# Editing an antibody Fv against a bacterial DUF433 domain-containing protein

Target, a bacterial DUF433 domain-containing protein (possibly a single domain of it): MKKYIISDPNILGGTPIIAGTRIPAKRILYLFRDGYTIEAIHEDYPQLSVEVIDKVIDEIIQNLEACRA

Starting antibody Fv: VH: QVQLQESGPGLVKPSETLSLTCTVSGGSISGRNQYWGWIRQPPGKGLEWIGSIFSGRSTQYNPSLKSRVTISVDTSKNQFSLKMNSMTAADTAVYYCARGEPDDDDDSDRRGAAYFDYWGQGTLVTVSS VL: QSALTQPPSVSGAPGQRVAISCTGSSANDREVYIIHWYQQLPRTAPKLLIYGDDERYSGVPDRFSGSQSGTSASLVITGLQPEDEADYFCQSFDVKLRRIVFGTGTKVTVL

The site on the target took in a helical stretch from Lys26 to Asp34, a short loop of Gly35, Tyr36 and Thr37, the helix after it, and a later helical face running from Asp54 toward Arg68. Residues are numbered sequentially along each chain, without an antibody numbering scheme. All structures and binding changes here were computed, and none was checked by measurement.

## 1. Light-chain Arg98

The first candidate changed light-chain arginine 98 to phenylalanine. This CDR-L3 arginine lay against target Phe32 and formed salt bridges with Asp54 and Asp58.

The edit was predicted to be severely damaging, and the starting design stayed in place. No reliable binding pose emerged. A phenyl ring can pack against Phe32 but cannot pair with carboxylates, so the missing positive charge was the likely cause.

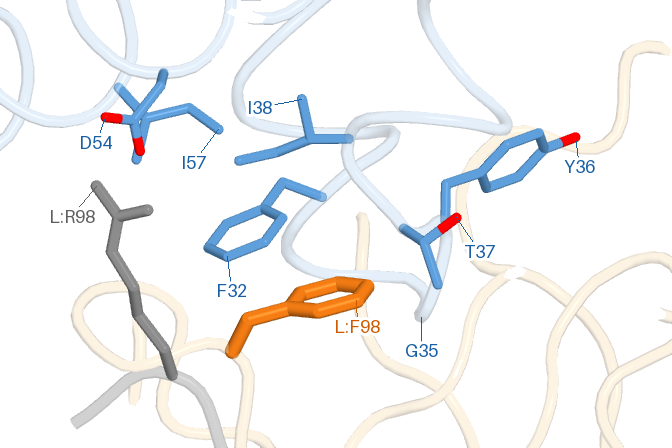
Light-chain arginine 98 to phenylalanine, overlaid on the earlier pose near target Phe32, Asp54 and Ile57, with the old side chain gray, the new one orange and target residues blue. Dashes in these pictures mark polar contacts in a single prediction; a bond that most other predictions lack is treated as absent in the text.

## 2. Heavy-chain Asn33 and Arg111

This candidate combined heavy-chain asparagine 33 to aspartate with heavy-chain arginine 111 to valine. Asn33 hydrogen-bonded to target Tyr36, while Arg111 sat close to the like-charged target Arg33.

The pair was predicted to be harmful and was dropped. The complex could not be modelled with confidence. Any relief from removing the repulsion may have been outweighed by a new negative charge near an acidic part of the target, though neither edit was tested alone.

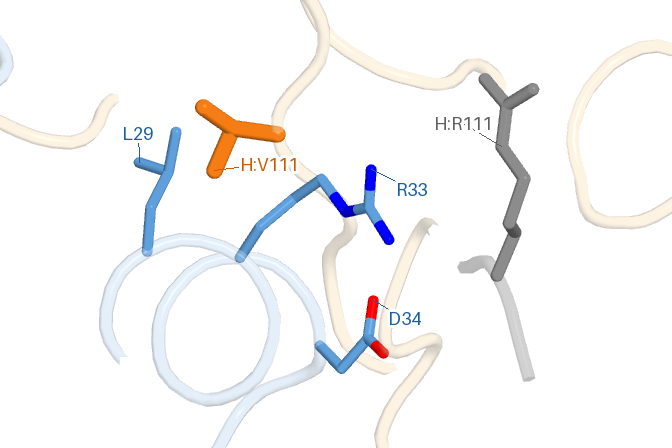
Heavy-chain arginine 111 to valine, overlaid on the earlier pose near target Leu29, Arg33 and Asp34.

## 3. Light-chain Asp29 and Phe93

Light-chain aspartate 29 to tryptophan came with light-chain phenylalanine 93 to alanine. Asp29 had a salt bridge to target Arg68, and Phe93 rested on target Phe32 and Arg33.

Together they were predicted to be damaging, and neither was kept. The pose was too uncertain to read. Tryptophan cannot form the salt bridge and alanine offers little of the ring's packing surface, so either could have been responsible.

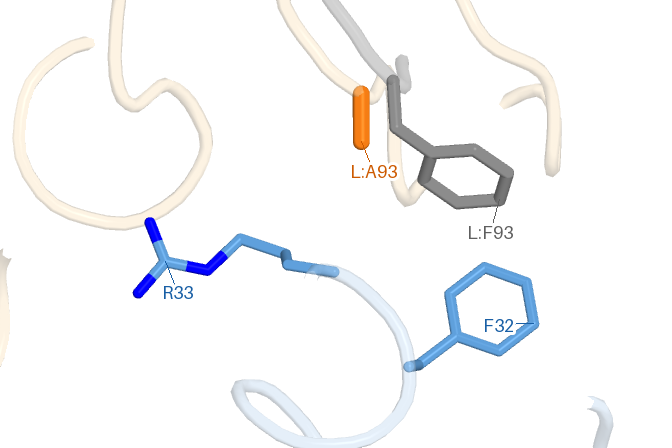
Light-chain phenylalanine 93 to alanine, with target Phe32 and Arg33.

## 4. Heavy-chain Arg32 and light-chain Ile34

The edits were heavy-chain arginine 32 to tyrosine and light-chain isoleucine 34 to tyrosine. Arg32 only grazed target Asp44, whereas Ile34 packed against target Arg33.

This candidate was predicted to be very harmful and was set aside, with no dependable pose. A large ring may have crowded target Arg33, or the heavy-chain charge may have mattered more than its faint contact suggested.

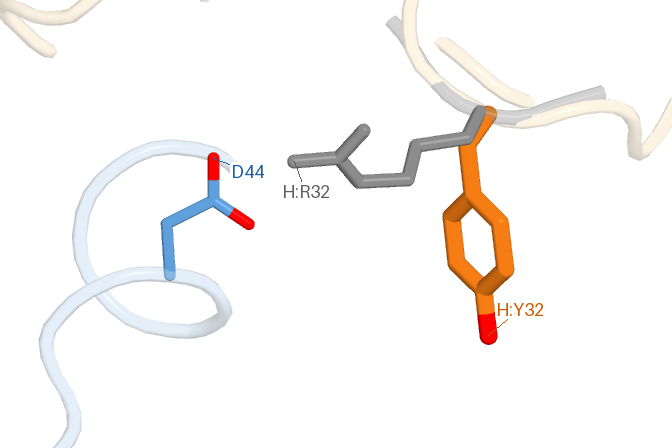
Heavy-chain arginine 32 to tyrosine, overlaid on the earlier pose beside target Asp44.

## 5. Heavy-chain Ala113 and light-chain Ile34

Heavy-chain alanine 113 to valine was paired with light-chain isoleucine 34 to leucine. Ala113, in CDR-H3, brushed target Asp34, and Ile34 still lay on target Arg33.

Although conservative, the edits were predicted to be damaging, so the starting design remained the best design so far. The binder could not be placed confidently. Valine adds bulk beside the backbone and leucine moves a branch point, and either might have disturbed a close fit.

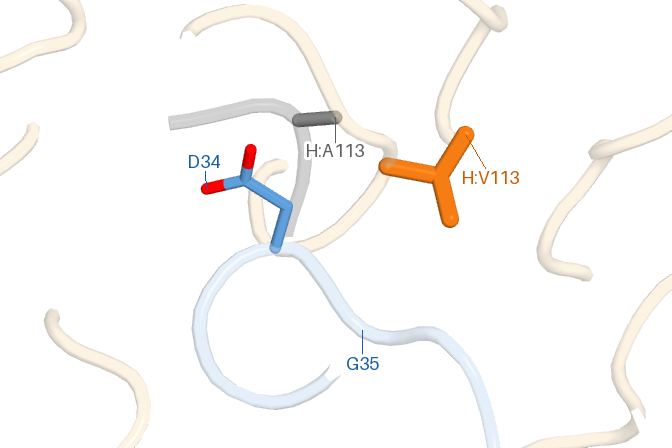
Heavy-chain alanine 113 to valine, with target Asp34 and Gly35.

## 6. Light-chain Lys96

The single edit was light-chain lysine 96 to serine. The lysine, in CDR-L3, formed a salt bridge with target Glu65.

The edit was predicted to be helpful, and this candidate became the best design so far. Ser96 made only a glancing contact with target Ile61, but light-chain Val32 now packed against target Leu64. An exposed salt bridge often contributes little, and the shorter side chain may have let the light chain settle onto the hydrophobic face of this helix.

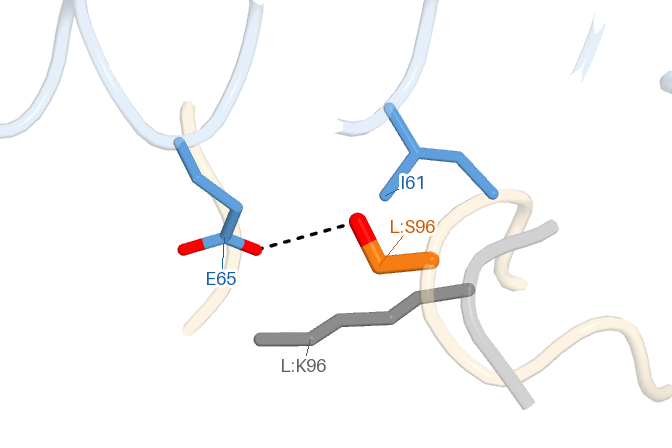
Light-chain lysine 96 to serine, with target Ile61 and Glu65.

## 7. Heavy-chain Ala114

On the design carrying light-chain Ser96, heavy-chain alanine 114 to methionine was tried. The alanine rested against target Asp34.

Methionine was predicted to be harmful and was not retained. It kept the Asp34 contact and reached Gly35 as well, so lost contacts did not explain the result. A long nonpolar side chain may be a poor match for a carboxylate and exposed backbone.

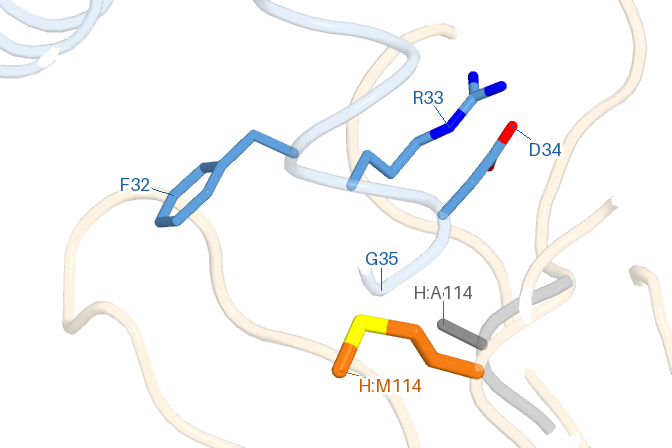
Heavy-chain alanine 114 to methionine, with target Phe32, Arg33, Asp34 and Gly35.

## 8. Heavy-chain Pro102 and light-chain Arg98

This candidate joined heavy-chain proline 102 to alanine with light-chain arginine 98 to asparagine. Pro102 just reached target Tyr36. Arg98 now lay along target Phe32, Ile57 and Ile61 while pairing with Asp54 and Asp58.

The combination was predicted to be severely damaging and was discarded. It gave no trustworthy pose. Asparagine has neither arginine's reach nor its charge, and the echo of candidate 1 pointed to position 98, although the proline edit could have contributed.

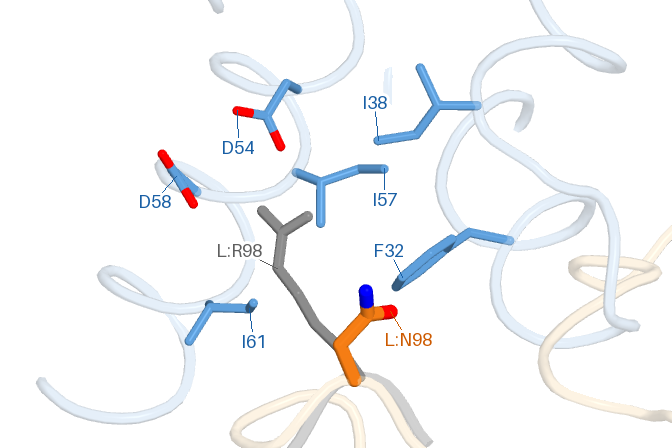
Light-chain arginine 98 to asparagine, overlaid on the earlier pose among target Phe32, Asp54, Ile57, Asp58 and Ile61.

## 9. Heavy-chain Gln60

Next came heavy-chain glutamine 60 to arginine, in CDR-H2. The glutamine packed against target Thr37.

The edit was predicted to be harmful, leaving the best design so far unchanged. Arg60 hydrogen-bonded to the backbone of target Phe32 and Tyr36 and leaned on Phe32 and Gly35, but light-chain Val95 lost its packing on target Arg33. The longer side chain may have gained its contacts by displacing the light chain, or paid a price for burying an unpaired charge.

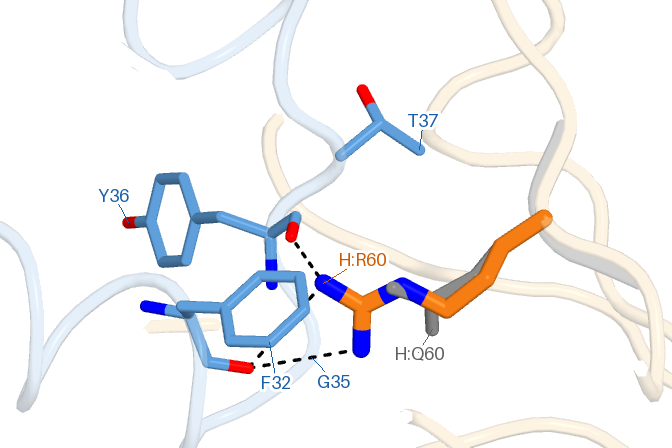
Heavy-chain glutamine 60 to arginine, with target Phe32, Gly35, Tyr36 and Thr37.

## 10. Light-chain Glu31 and Ser96

Light-chain glutamate 31 to serine accompanied light-chain serine 96 to asparagine. Glu31 made a salt bridge with target Lys26, a hydrogen bond to Tyr30 and a backbone hydrogen bond with Arg33. Ser96 skimmed target Ile61.

The prediction was that these edits were highly damaging, and both were dropped. No convincing pose was found. Losing the charge and reach of Glu31 seemed the likelier cause, but a larger residue at 96 might also have undone the benefit of serine.

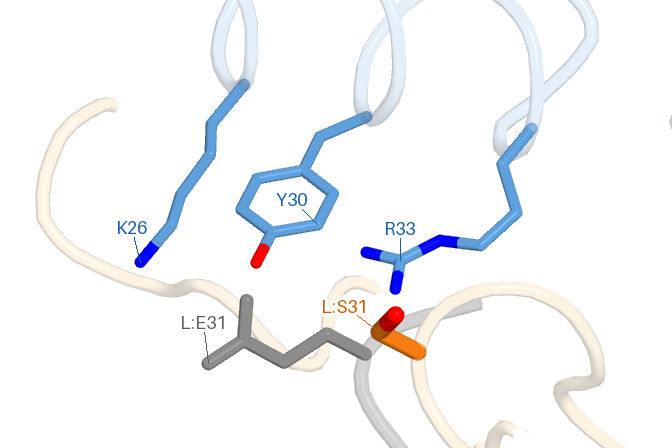
Light-chain glutamate 31 to serine, with target Lys26, Tyr30 and Arg33.

## 11. Heavy-chain Pro102 and Ala113

Both edits fell in CDR-H3: heavy-chain proline 102 to isoleucine and heavy-chain alanine 113 to glycine. Pro102 lightly touched target Tyr36, and Ala113 by now packed against target Asp34.

The pair was predicted to be advantageous and joined light-chain Ser96 in the best design so far. Ile102 spread across target Asp34, Gly35 and Tyr36, and Gly113 made a backbone hydrogen bond to Asp34, while heavy-chain Ala114 gave up its packing there. Isoleucine probably covered the target loop better and glycine probably let the backbone approach, but their shares could not be separated.

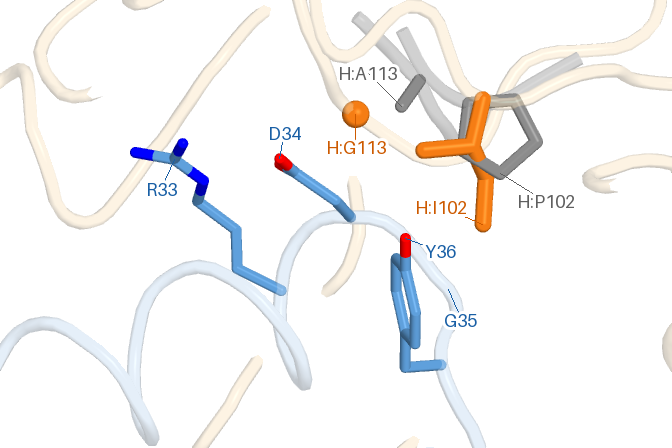
Heavy-chain proline 102 to isoleucine and alanine 113 to glycine, with target Arg33, Asp34, Gly35 and Tyr36.

## 12. Heavy-chain Gly113 and light-chain Phe93

Heavy-chain glycine 113 to arginine was tested with light-chain phenylalanine 93 to aspartate. Gly113 held its backbone hydrogen bond to target Asp34, and Phe93 covered target Phe32 and Arg33.

This candidate was predicted to be very harmful and went no further. Its pose was unresolved. Each new charge had a possible partner nearby, but arginine may not have fitted where glycine sat, and aspartate would have put a carboxylate against the Phe32 ring.

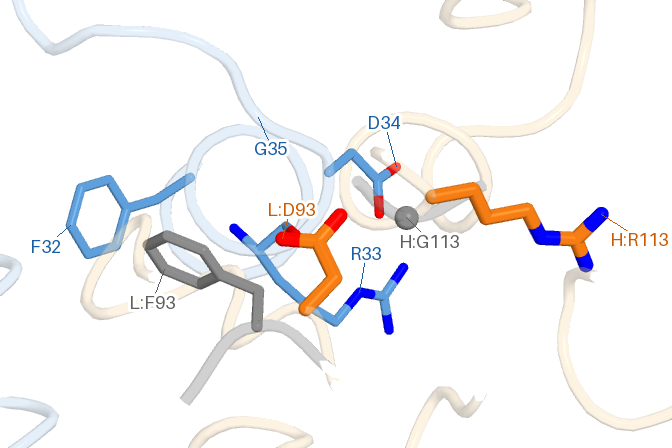
Light-chain phenylalanine 93 to aspartate and heavy-chain glycine 113 to arginine, overlaid on the earlier pose near target Phe32, Arg33, Asp34 and Gly35.

## 13. Heavy-chain Asn33 and light-chain Arg99

The edits were heavy-chain asparagine 33 to lysine and light-chain arginine 99 to lysine. Asn33 now only brushed target Tyr36, and Arg99 had no lasting contact with the target.

Together they were predicted to be helpful, and both entered the best design so far. Neither lysine added a direct contact. Elsewhere, heavy-chain Asp104 gained a hydrogen bond to target Tyr36 and light-chain Val32 packed on target Leu29, while light-chain Arg98 lost a hydrogen bond to the backbone of target Asp54. The benefit was presumably indirect, perhaps a small shift in the loops, and could not be assigned to either edit.

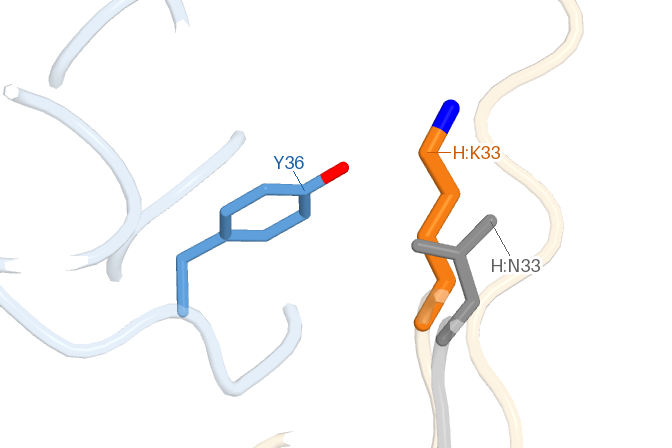
Heavy-chain asparagine 33 to lysine, beside target Tyr36.

## 14. Heavy-chain Lys33 and Ala114

Heavy-chain lysine 33 to arginine was combined with heavy-chain alanine 114 to serine. Lys33 grazed target Tyr36, and Ala114 sat in faint contact with target Arg33, Asp34 and Gly35.

The pair was predicted to be harmless but no real gain, so it was not carried forward. Heavy-chain Arg33 stayed at the fringe of Tyr36. Ser114 hydrogen-bonded to the backbone of target Arg33 and Gly35, and met Asp34 through packing and a backbone-to-backbone bond. Heavy-chain Asp109 gained a backbone hydrogen bond with target Arg33, and light-chain Arg98 recovered its bond to the Asp54 backbone, but heavy-chain Asp104 let go of Tyr36. The new bonds may have done little more than offset that loss and replace bonds to water.

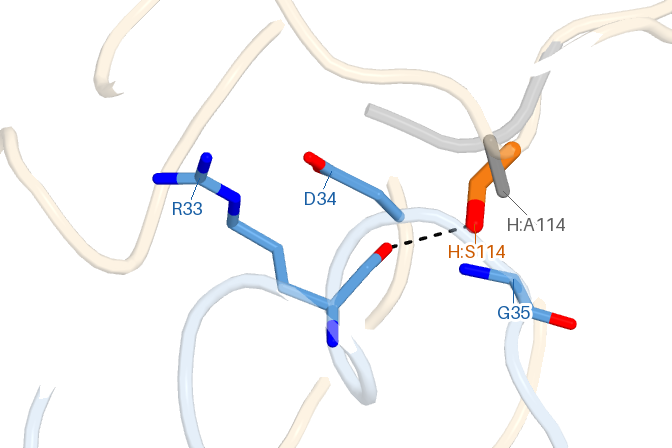
Heavy-chain alanine 114 to serine, with target Arg33, Asp34 and Gly35.

## 15. Heavy-chain Asp104 and light-chain Phe93

This candidate carried heavy-chain aspartate 104 to glutamate and light-chain phenylalanine 93 to methionine. Asp104 hydrogen-bonded to target Tyr36, and Phe93 lay on target Phe32 and Arg33.

The edits were predicted to be tolerated, with about no net change, and the best design so far stood. Both new residues kept their predecessors' contacts. Heavy-chain Gln60 reached target Phe32, light-chain Asp29 paired with Arg68 and light-chain Arg98 bonded to the Asp54 backbone, while heavy-chain Ser58 slipped off Glu39. Unlike alanine or aspartate, methionine probably supplied enough nonpolar bulk at position 93.

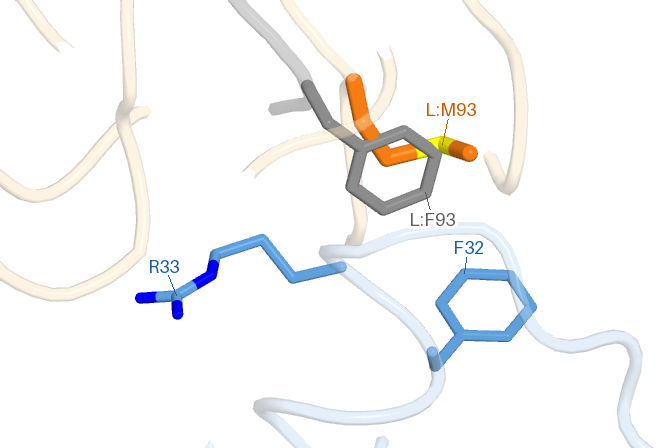
Light-chain phenylalanine 93 to methionine, with target Phe32 and Arg33.

## The final design

Candidate 13 was the best overall. It carried heavy-chain Lys33, Ile102 and Gly113 with light-chain Ser96 and Lys99. It was predicted to bind far better than the starting design, with moderate confidence in the modelled interface.

Final sequence: VH: QVQLQESGPGLVKPSETLSLTCTVSGGSISGRKQYWGWIRQPPGKGLEWIGSIFSGRSTQYNPSLKSRVTISVDTSKNQFSLKMNSMTAADTAVYYCARGEIDDDDDSDRRGGAYFDYWGQGTLVTVSS VL: QSALTQPPSVSGAPGQRVAISCTGSSANDREVYIIHWYQQLPRTAPKLLIYGDDERYSGVPDRFSGSQSGTSASLVITGLQPEDEADYFCQSFDVSLRKIVFGTGTKVTVL

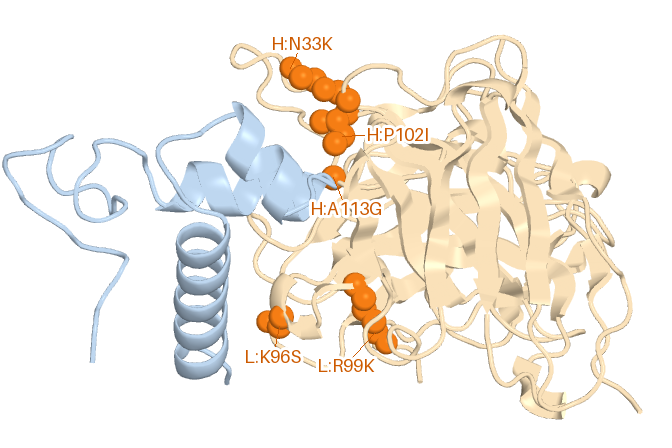
The whole final complex, with the target pale blue, the binder pale orange and the side chains that differ from the start as orange spheres.

## What this target wants from a binder

On the light chain, the predictions favored a long, positive side chain at 98, where arginine lay across target Phe32, Ile57 and Ile61 and paired with Asp54 and Asp58. They also appeared to favor glutamate at 31, facing target Lys26 and Tyr30. Nonpolar light-chain Val32, Ile34, Phe93 and Val95 covered target Leu29, Phe32, Arg33 and Leu64, with methionine an apparent alternative at 93. Serine was preferred to lysine at 96, even at the cost of a salt bridge.

On the heavy chain, the predictions favored a close fit around target Asp34, Gly35 and Tyr36: isoleucine at 102 together with glycine at 113, a small residue at 114, and a carboxylate at 104 within reach of Tyr36. Heavy-chain Phe54, Arg57 and Ser58 were never edited, but in the final model they respectively packed on the target loop, paired with Glu43 and hydrogen-bonded to Thr37.

The predictions argued against removing the charge at light-chain 98, adding bulk at heavy-chain 114 or placing arginine at heavy-chain 60. On the weaker evidence of paired edits, they also disfavored enlarging heavy-chain 113, placing aspartate at heavy-chain 33, replacing light-chain Glu31 or Ile34, and making light-chain 93 small or charged.